Design review of a minibinder against TusB

The starting design was an 86-residue minibinder modelled against TusB, a sulfurtransferase complex subunit from Gammaproteobacteria. Nothing was measured, and all structures and outcomes here came from computational prediction.

Target: MKLITLTKPLLDTTALSAICAPGDAILLRQDAVYLCLQPGLTLPVPVLALASDVQWRNIVPQTKVELIDDARWVELCASANQNLLWN

Starting design: GNSDVEVIEFEFEDGTTLQLRFSADGKSATITLSDPSKMSKESLRELISIAGAIRMVMARRGVKVDDSALRSAIKRAREELKRLQQ

A model of the two together, with the target as the first chain:
């Protein structure tokens, strides 16, 4: 599986969806966690957000996103076949 | 190549990185930082948190981590955070 990490709140949904395959996951980090405020954000794979980045920005998610801690983040990176930074 | 060594890179908000480099057999790993002298206050806090997570996850997976450089960076990070809070 690929772990696809976003760090900016700019999202080309078509391009991102084109590189997603079953079993992949998207991780929102840094300013990309502001995407949690977009109600209708729809992507073909699970969307995760780093809890510390969300909490630091005082975000209350308005979309279906799983919050993960640092241990889960490290585990995902270690388990992934590819770690891709988008942007 | 022969260095089919897996490398996991964690990028902090200030652009600094931490690399976790696995041995060829996957049973050990080393940690390096790209530029610890340029780390922001927020990135120093992230470093301390992720270092704990790396130790815990790698122990669970049976991977021995040589983290001497990371320990030095964490020590400096804690000292700098204390100075900035004064």
């Amino acid at each position: 599986m690929k772990l696809i990490t976003l760090t900016k709140p700019l999202l080309d949904t078509t391009a991102l969806s084109a590189i997603c395959a079953p079993g992949d996951a998207i991780l929102l980090r840094q300013d990309a966690v502001y995407l949690c405020l977009q109600p209708g954000l729809t992507l073909p794979v699970p969307v995760l957000a780093l809890a510390s980045d969300v909490q630091w920005r005082n975000i209350v998610p308005q979309t279906k996103v799983e919050l993960i801690d640092d241990a889960r983040w490290v585990e995902l990176c270690a388990s992934a076949n590819q770690n891709l930074l988008w942007n | 190549g022969n260095s089919d060594v897996e490398v996991i890179e964690f990028e902090f908000e200030d652009g600094t990185t931490l690399q976790l480099r696995f041995s060829a057999d996957g049973k050990s790993a080393t940690i390096t930082l790209s530029d610890p002298s340029k780390m922001s206050k927020e990135s120093l806090r992230e470093l301390i948190s992720i270092a704990g997570a790396i130790r815990m996850v790698m122990a669970r997976r049976g991977v021995k981590v040589d983290d001497s450089a990371l320990r030095s960076a964490i020590k400096r990070a804690r000292e700098e955070l204390k100075r900035l809070q004064q």

The binder lay against the target with its first strand and first helix. Strand residues Ile8 and Phe10 and helix residues Ile50, Ala53, Ile54 and Val57 covered the target helix running from Asp70 to Ser79. Around them, binder Glu13, Glu46 and Arg61 formed salt bridges with target Arg57, Arg29 and Glu75, respectively. Each trial altered the baseline, meaning the best design up to that point.

Trial 1. With E6K, binding was expected to increase relative to the starting design. Binder Glu6, in a loop, had only grazed target Cys77, Ala78 and Ala80. Lysine hydrogen-bonded to their backbone and rested against Ala78. The end of a helix exposes carbonyl oxygens, which probably suited a positive hydrogen-bond donor better than an acid. This variant became the baseline.

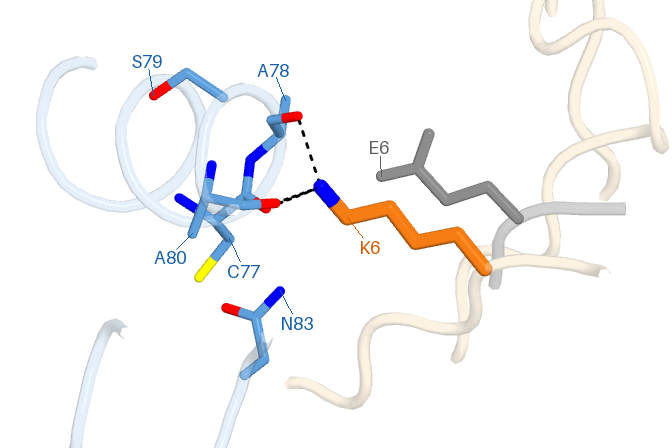
E6K beside target Cys77, Ala78 and Ala80, with the old side chain in gray, the new one in orange and target residues in blue. In every panel, a dashed line is a polar contact in that particular model; the discussion ignores those that don't recur across predictions.

Trial 2. E46V weakened predicted binding. In the binder's first helix, Glu46 had paired with target Arg29, although it also lay near the like charge of target Asp53. Valine made no lasting contact. The lost salt bridge may have mattered, as may valine's poor fit to helical backbones. The swap was dropped.

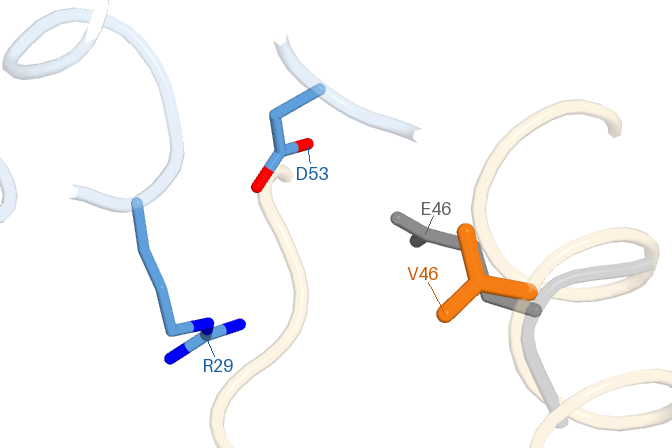
E46V with target Arg29 and Asp53.

Trial 3. The binder with F10M, E13Q, S49R and V57M was a much weaker predicted hit than the baseline. Met10 still met target Trp73 and Val74, and Arg49 replaced a hydrogen bond to target Asp70 with a salt bridge. However, Gln13 gave up the bridge to target Arg57, and Met57 shifted from target Ala71 and Glu75 toward Ala78. Binder Lys6 and Arg61 each lost a bond to the target backbone. The new charge pair did not rescue the set, and none of it was kept.

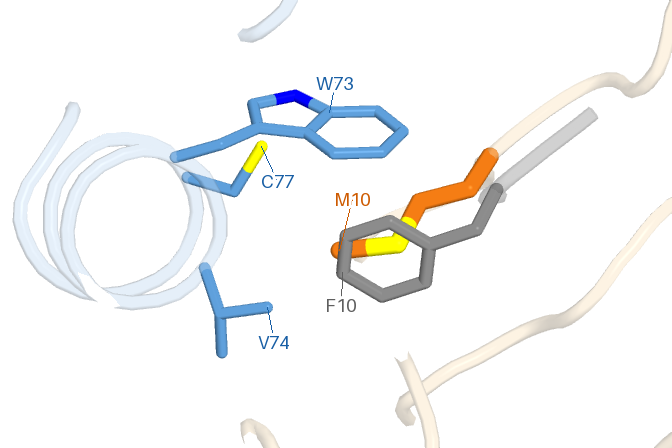
F10M with target Trp73, Val74 and Cys77.

Trial 4. I8L, F10V, S49H and R61L together gave a far worse binder in the prediction. The variant could not be placed reliably, so its contacts were unknown. The swaps altered the strand's cover over target Trp73, Val74 and Cys77, replaced the serine bonded to target Asp70, and removed the charge facing target Glu75. Any of these could have contributed, and the baseline stood.

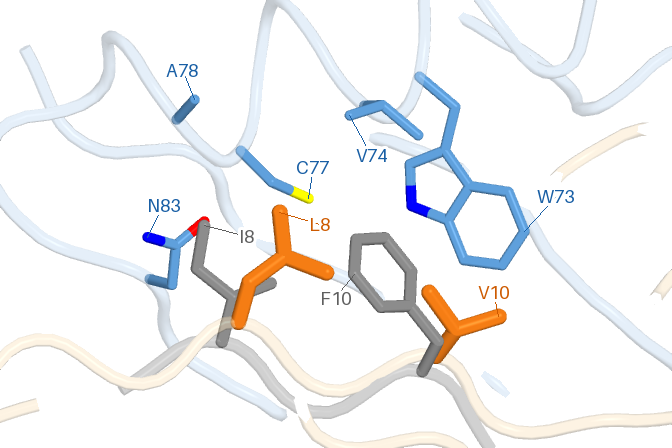
I8L and F10V with target Trp73, Val74, Cys77 and Ala78.

Trial 5. Introduced into the baseline, K6L, E46W, S49N and R61L produced a large loss in predicted binding. Again no trustworthy binding arrangement emerged. Leucine side chains could not supply the hydrogen bonds that binder Lys6 and Arg61 had made at the end of the target helix, nor could tryptophan form a salt bridge with target Arg29. Stripping these polar anchors together was a plausible cause, and the set was discarded.

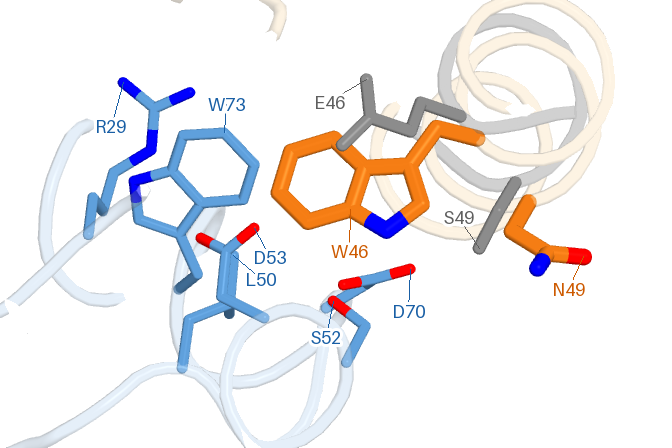
E46W and S49N near target Arg29, Asp53, Asp70 and Trp73.

Trial 6. With I50L, binding was expected to stay about level with the baseline. Binder Ile50 had touched target Asp70, Trp73 and Val74, whereas leucine held only Trp73. Binder Arg61 also lost its bond to the backbone of target Ala78. An aliphatic side chain against the tryptophan was apparently sufficient here. The baseline kept isoleucine.

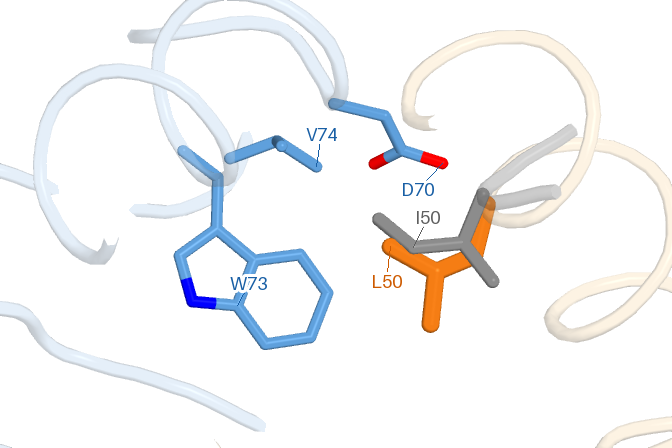
I50L with target Asp70, Trp73 and Val74.

Trial 7. E42S with R61Q weakened predicted binding. Binder Glu42 had leaned on target Trp56, and the shorter serine lost that contact. Gln61 only brushed target Glu75 and Ala78, where arginine had made a salt bridge and a backbone hydrogen bond. Both ends of the binder helix thus lost contact, and the cost could not be divided between them. Neither swap was kept.

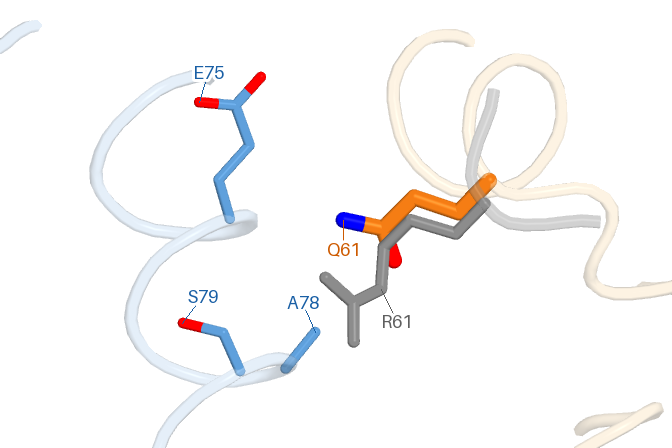
R61Q with target Glu75, Ala78 and Ser79.

Trial 8. The binder with V7I, E11H, D66S and L70I was a stronger predicted hit than the baseline. Binder positions 7, 66 and 70 had no persistent target contact before or after. His11, on the first strand, preserved the backbone hydrogen bond to target Arg29 and added contact with target Leu85. A ring against leucine was a reasonable explanation, but effects on the binder's own fold or charge could not be excluded. All four swaps were carried forward.

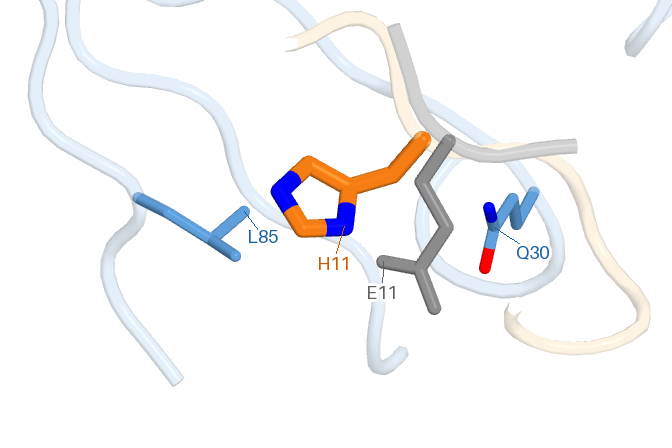
E11H with target Gln30 and Leu85.

Trial 9. F12S, E46M, S49K and M58Q made for a far worse predicted binder. No dependable model of the complex resulted. Binder Phe12 had bonded through its backbone to target Gln30, and Ser49 had bonded to target Asp70, while Glu46 and Met58 only skimmed the target in this baseline. Making the hydrophobic positions 12 and 58 polar might have unsettled the binder itself. The baseline was retained.

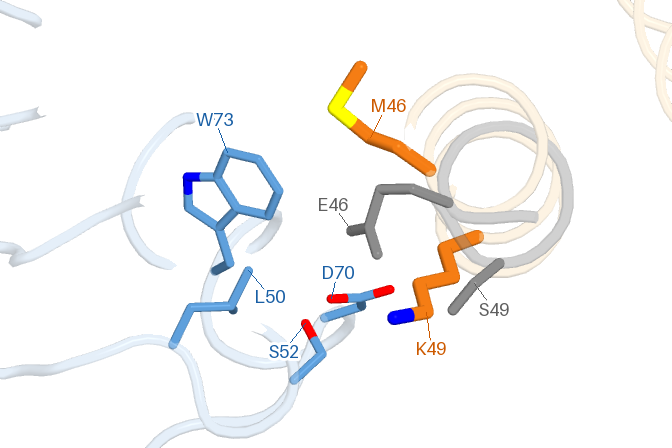
E46M and S49K, overlaid on the baseline's pose, near target Leu50, Ser52, Asp70 and Trp73.

Trial 10. Added to the baseline, H11Y, E13W, E42P and R61K produced a large drop in predicted binding. Tyr11 reproduced the histidine's contacts, but Trp13 lost the salt bridge to target Arg57, and Pro42 scarcely reached target Trp56. Lys61 kept contact with target Ala78 and Ser79 yet no longer paired with Glu75, suggesting that positive charge alone did not reproduce arginine's reach and geometry. The set was rejected without any one swap being isolated.

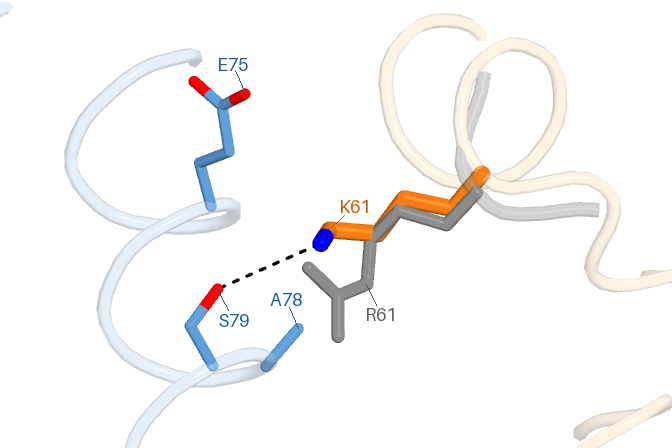
R61K with target Glu75, Ala78 and Ser79.

Trial 11. With E46V, now on the newer baseline, binding was expected to decrease. Here binder Glu46 had only light contact with target Leu50 and Trp73, and valine again made nothing lasting. Because there was no salt bridge to lose, that bridge could not explain both this trial and trial 2. A helix penalty from the beta-branched valine would fit both, though the contacts did not settle it. Glu46 stayed.

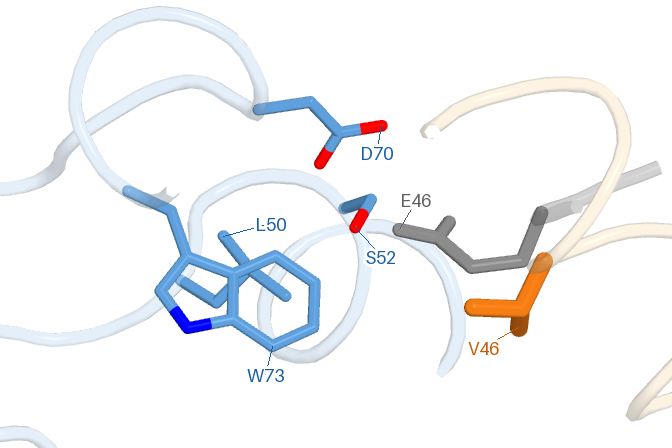
E46V near target Leu50, Ser52, Asp70 and Trp73.

Trial 12. I8Y with E46H weakened predicted binding. Binder Ile8 had covered target Cys77 and Ala78. Tyrosine kept Cys77 and reached target Leu3, Trp73 and Asn83, while His46 hydrogen-bonded to target Asp70. Meanwhile, binder Phe10 and Ile50 both lost target Val74. The larger ring may have shifted the binder, trading central packing for contacts at the edge. Both swaps were dropped.

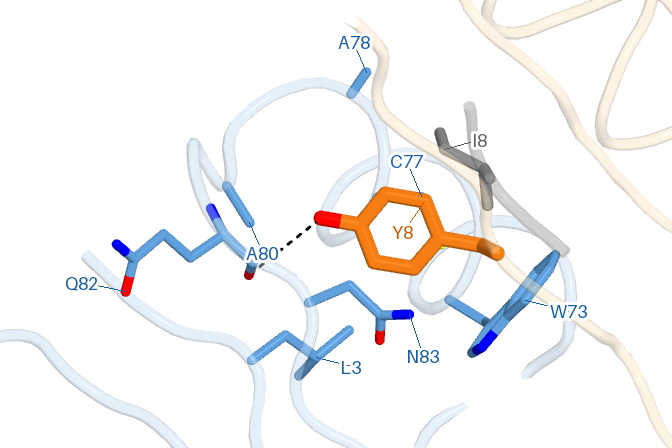
I8Y with target Leu3, Trp73, Cys77 and Asn83.

Trial 13. The binder with I8V, E42D, I50P and A53Q was a much weaker predicted hit. The shorter Val8 lost target Ala78, and Asp42 all but lost target Trp56. Gln53 kept alanine's partners, target Asp70 and Ala71. Pro50 touched only target Trp73, as leucine had done harmlessly, so any damage from it more likely came from proline disrupting the helix. The baseline was unchanged.

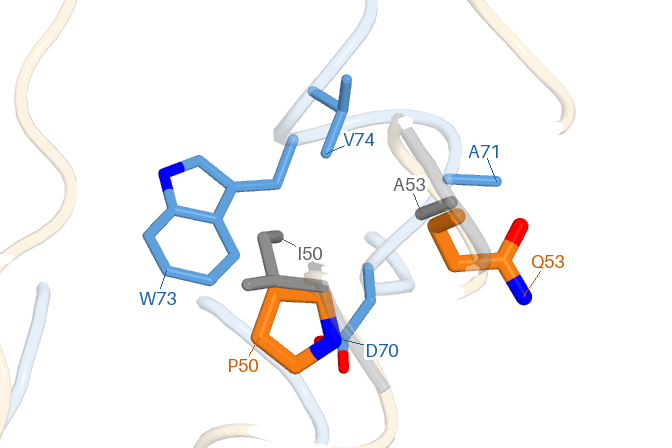
I50P and A53Q with target Asp70, Ala71, Trp73 and Val74.

Trial 14. E42H with I50L gave a better predicted binder. His42 lay against target Trp56 as glutamate had, and Leu50 again touched only target Trp73. I50L alone had been neutral on an earlier baseline, which pointed toward His42, although histidine was never tried alone. Its ring may have suited the tryptophan, and it removed an acid that had sat near target Asp53 in the starting design. Both swaps entered the baseline.

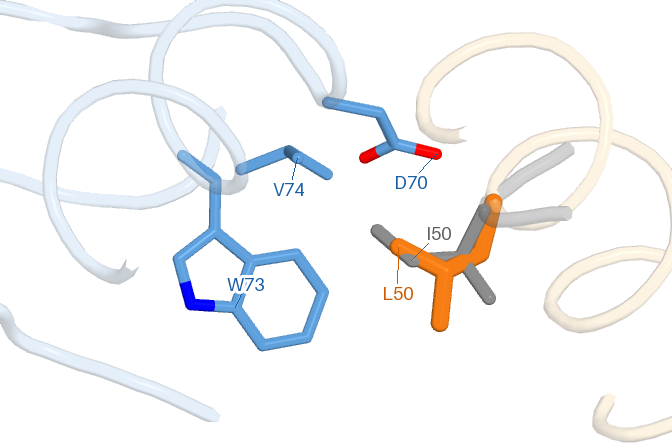
I50L with target Asp70, Trp73 and Val74.

Trial 15. Introduced together, F10V, V57Y, R60L and R61Q produced a large loss in predicted binding. Val10 held target Trp73 but no longer spanned Val74 and Cys77, and Tyr57 exchanged target Ala71 for Ala78. Leu60 lost a marginal contact, while Gln61 lost the hold on target Glu75, Ala78 and Ser79. Binder Glu46 also parted from target Arg29, with which it had paired again in this baseline. Both the hydrophobic centre and its polar rim appeared to suffer, and nothing was kept.

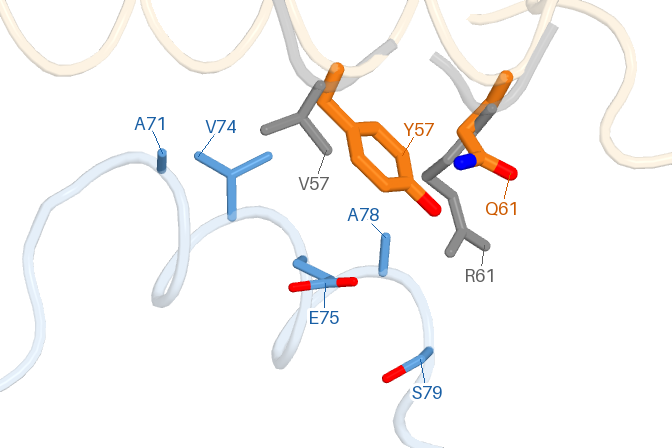
V57Y and R61Q with target Ala71, Val74, Glu75, Ala78 and Ser79.

Trial 16. With E13Q, binding was expected to remain roughly level. Binder Glu13, in a loop, had formed a salt bridge with target Arg57 while sitting near the acidic target Asp31 and Asp53. Glutamine hydrogen-bonded to Arg57 instead, so lost attraction and relieved repulsion may have cancelled. This also made E13Q an unlikely sole cause of the loss in trial 3. Glu13 was retained.

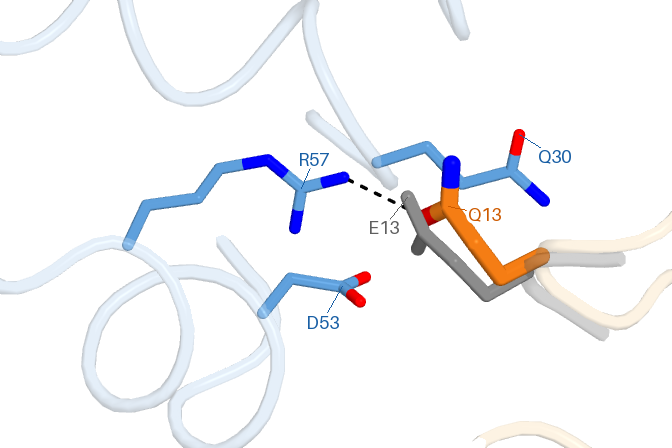
E13Q with target Gln30, Asp53 and Arg57.

Trial 17. K6Y, F12L, H42M and M58Y sharply weakened predicted binding. The variant had no reliable placement, leaving the cause uncertain. It removed the lysine capping the target helix and the histidine beside target Trp56, and reshaped binder positions 12 and 58, which may have supported the fold. The set was not adopted.

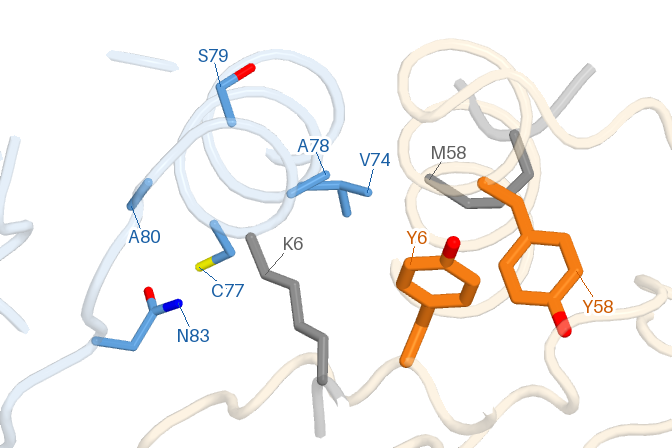
K6Y and M58Y, overlaid on the baseline's pose, near target Val74, Cys77, Ala78 and Ala80.

The best design overall came from trial 14 and carried E6K, V7I, E11H, E42H, I50L, D66S and L70I. Its interface was modelled with confidence, and it was predicted to bind far better than the start.

Final design: GNSDVKIIEFHFEDGTTLQLRFSADGKSATITLSDPSKMSKHSLRELISLAGAIRMVMARRGVKVSDSAIRSAIKRAREELKRLQQ

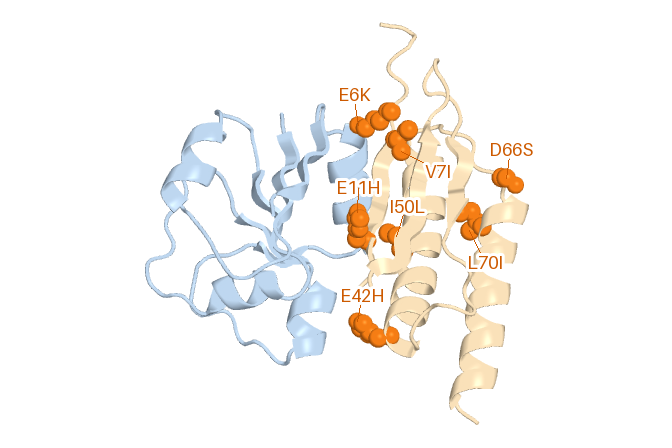
The final complex, with the target in pale blue, the binder in pale orange and side chains that differ from the start as orange spheres.

The predictions favored hydrophobic cover over target Trp73, Val74, Cys77 and Ala78, supplied by binder Ile8, Phe10, isoleucine or leucine at 50, Ile54 and Val57, with Ala53 alongside. At the end of that target helix they favored long, positive donors: binder Lys6 for the exposed backbone, the only gain traced to a single swap, and Arg61 for target Glu75 and Ser79. Elsewhere they favored binder Glu46 over valine near target Arg29, and accepted glutamate or glutamine at 13 facing target Arg57. Histidines at binder 11 and 42 belonged to improved combinations, while Ser49 and the backbone at 11 and 12 supplied hydrogen bonds to target Asp70, Arg29 and Gln30.

On the weaker evidence of combined swaps, the predictions argued against replacing binder Arg61, shrinking Phe10, putting bulkier residues at 8 or 57, placing proline in the first helix, and gaining edge contacts at the expense of the packing around target Val74.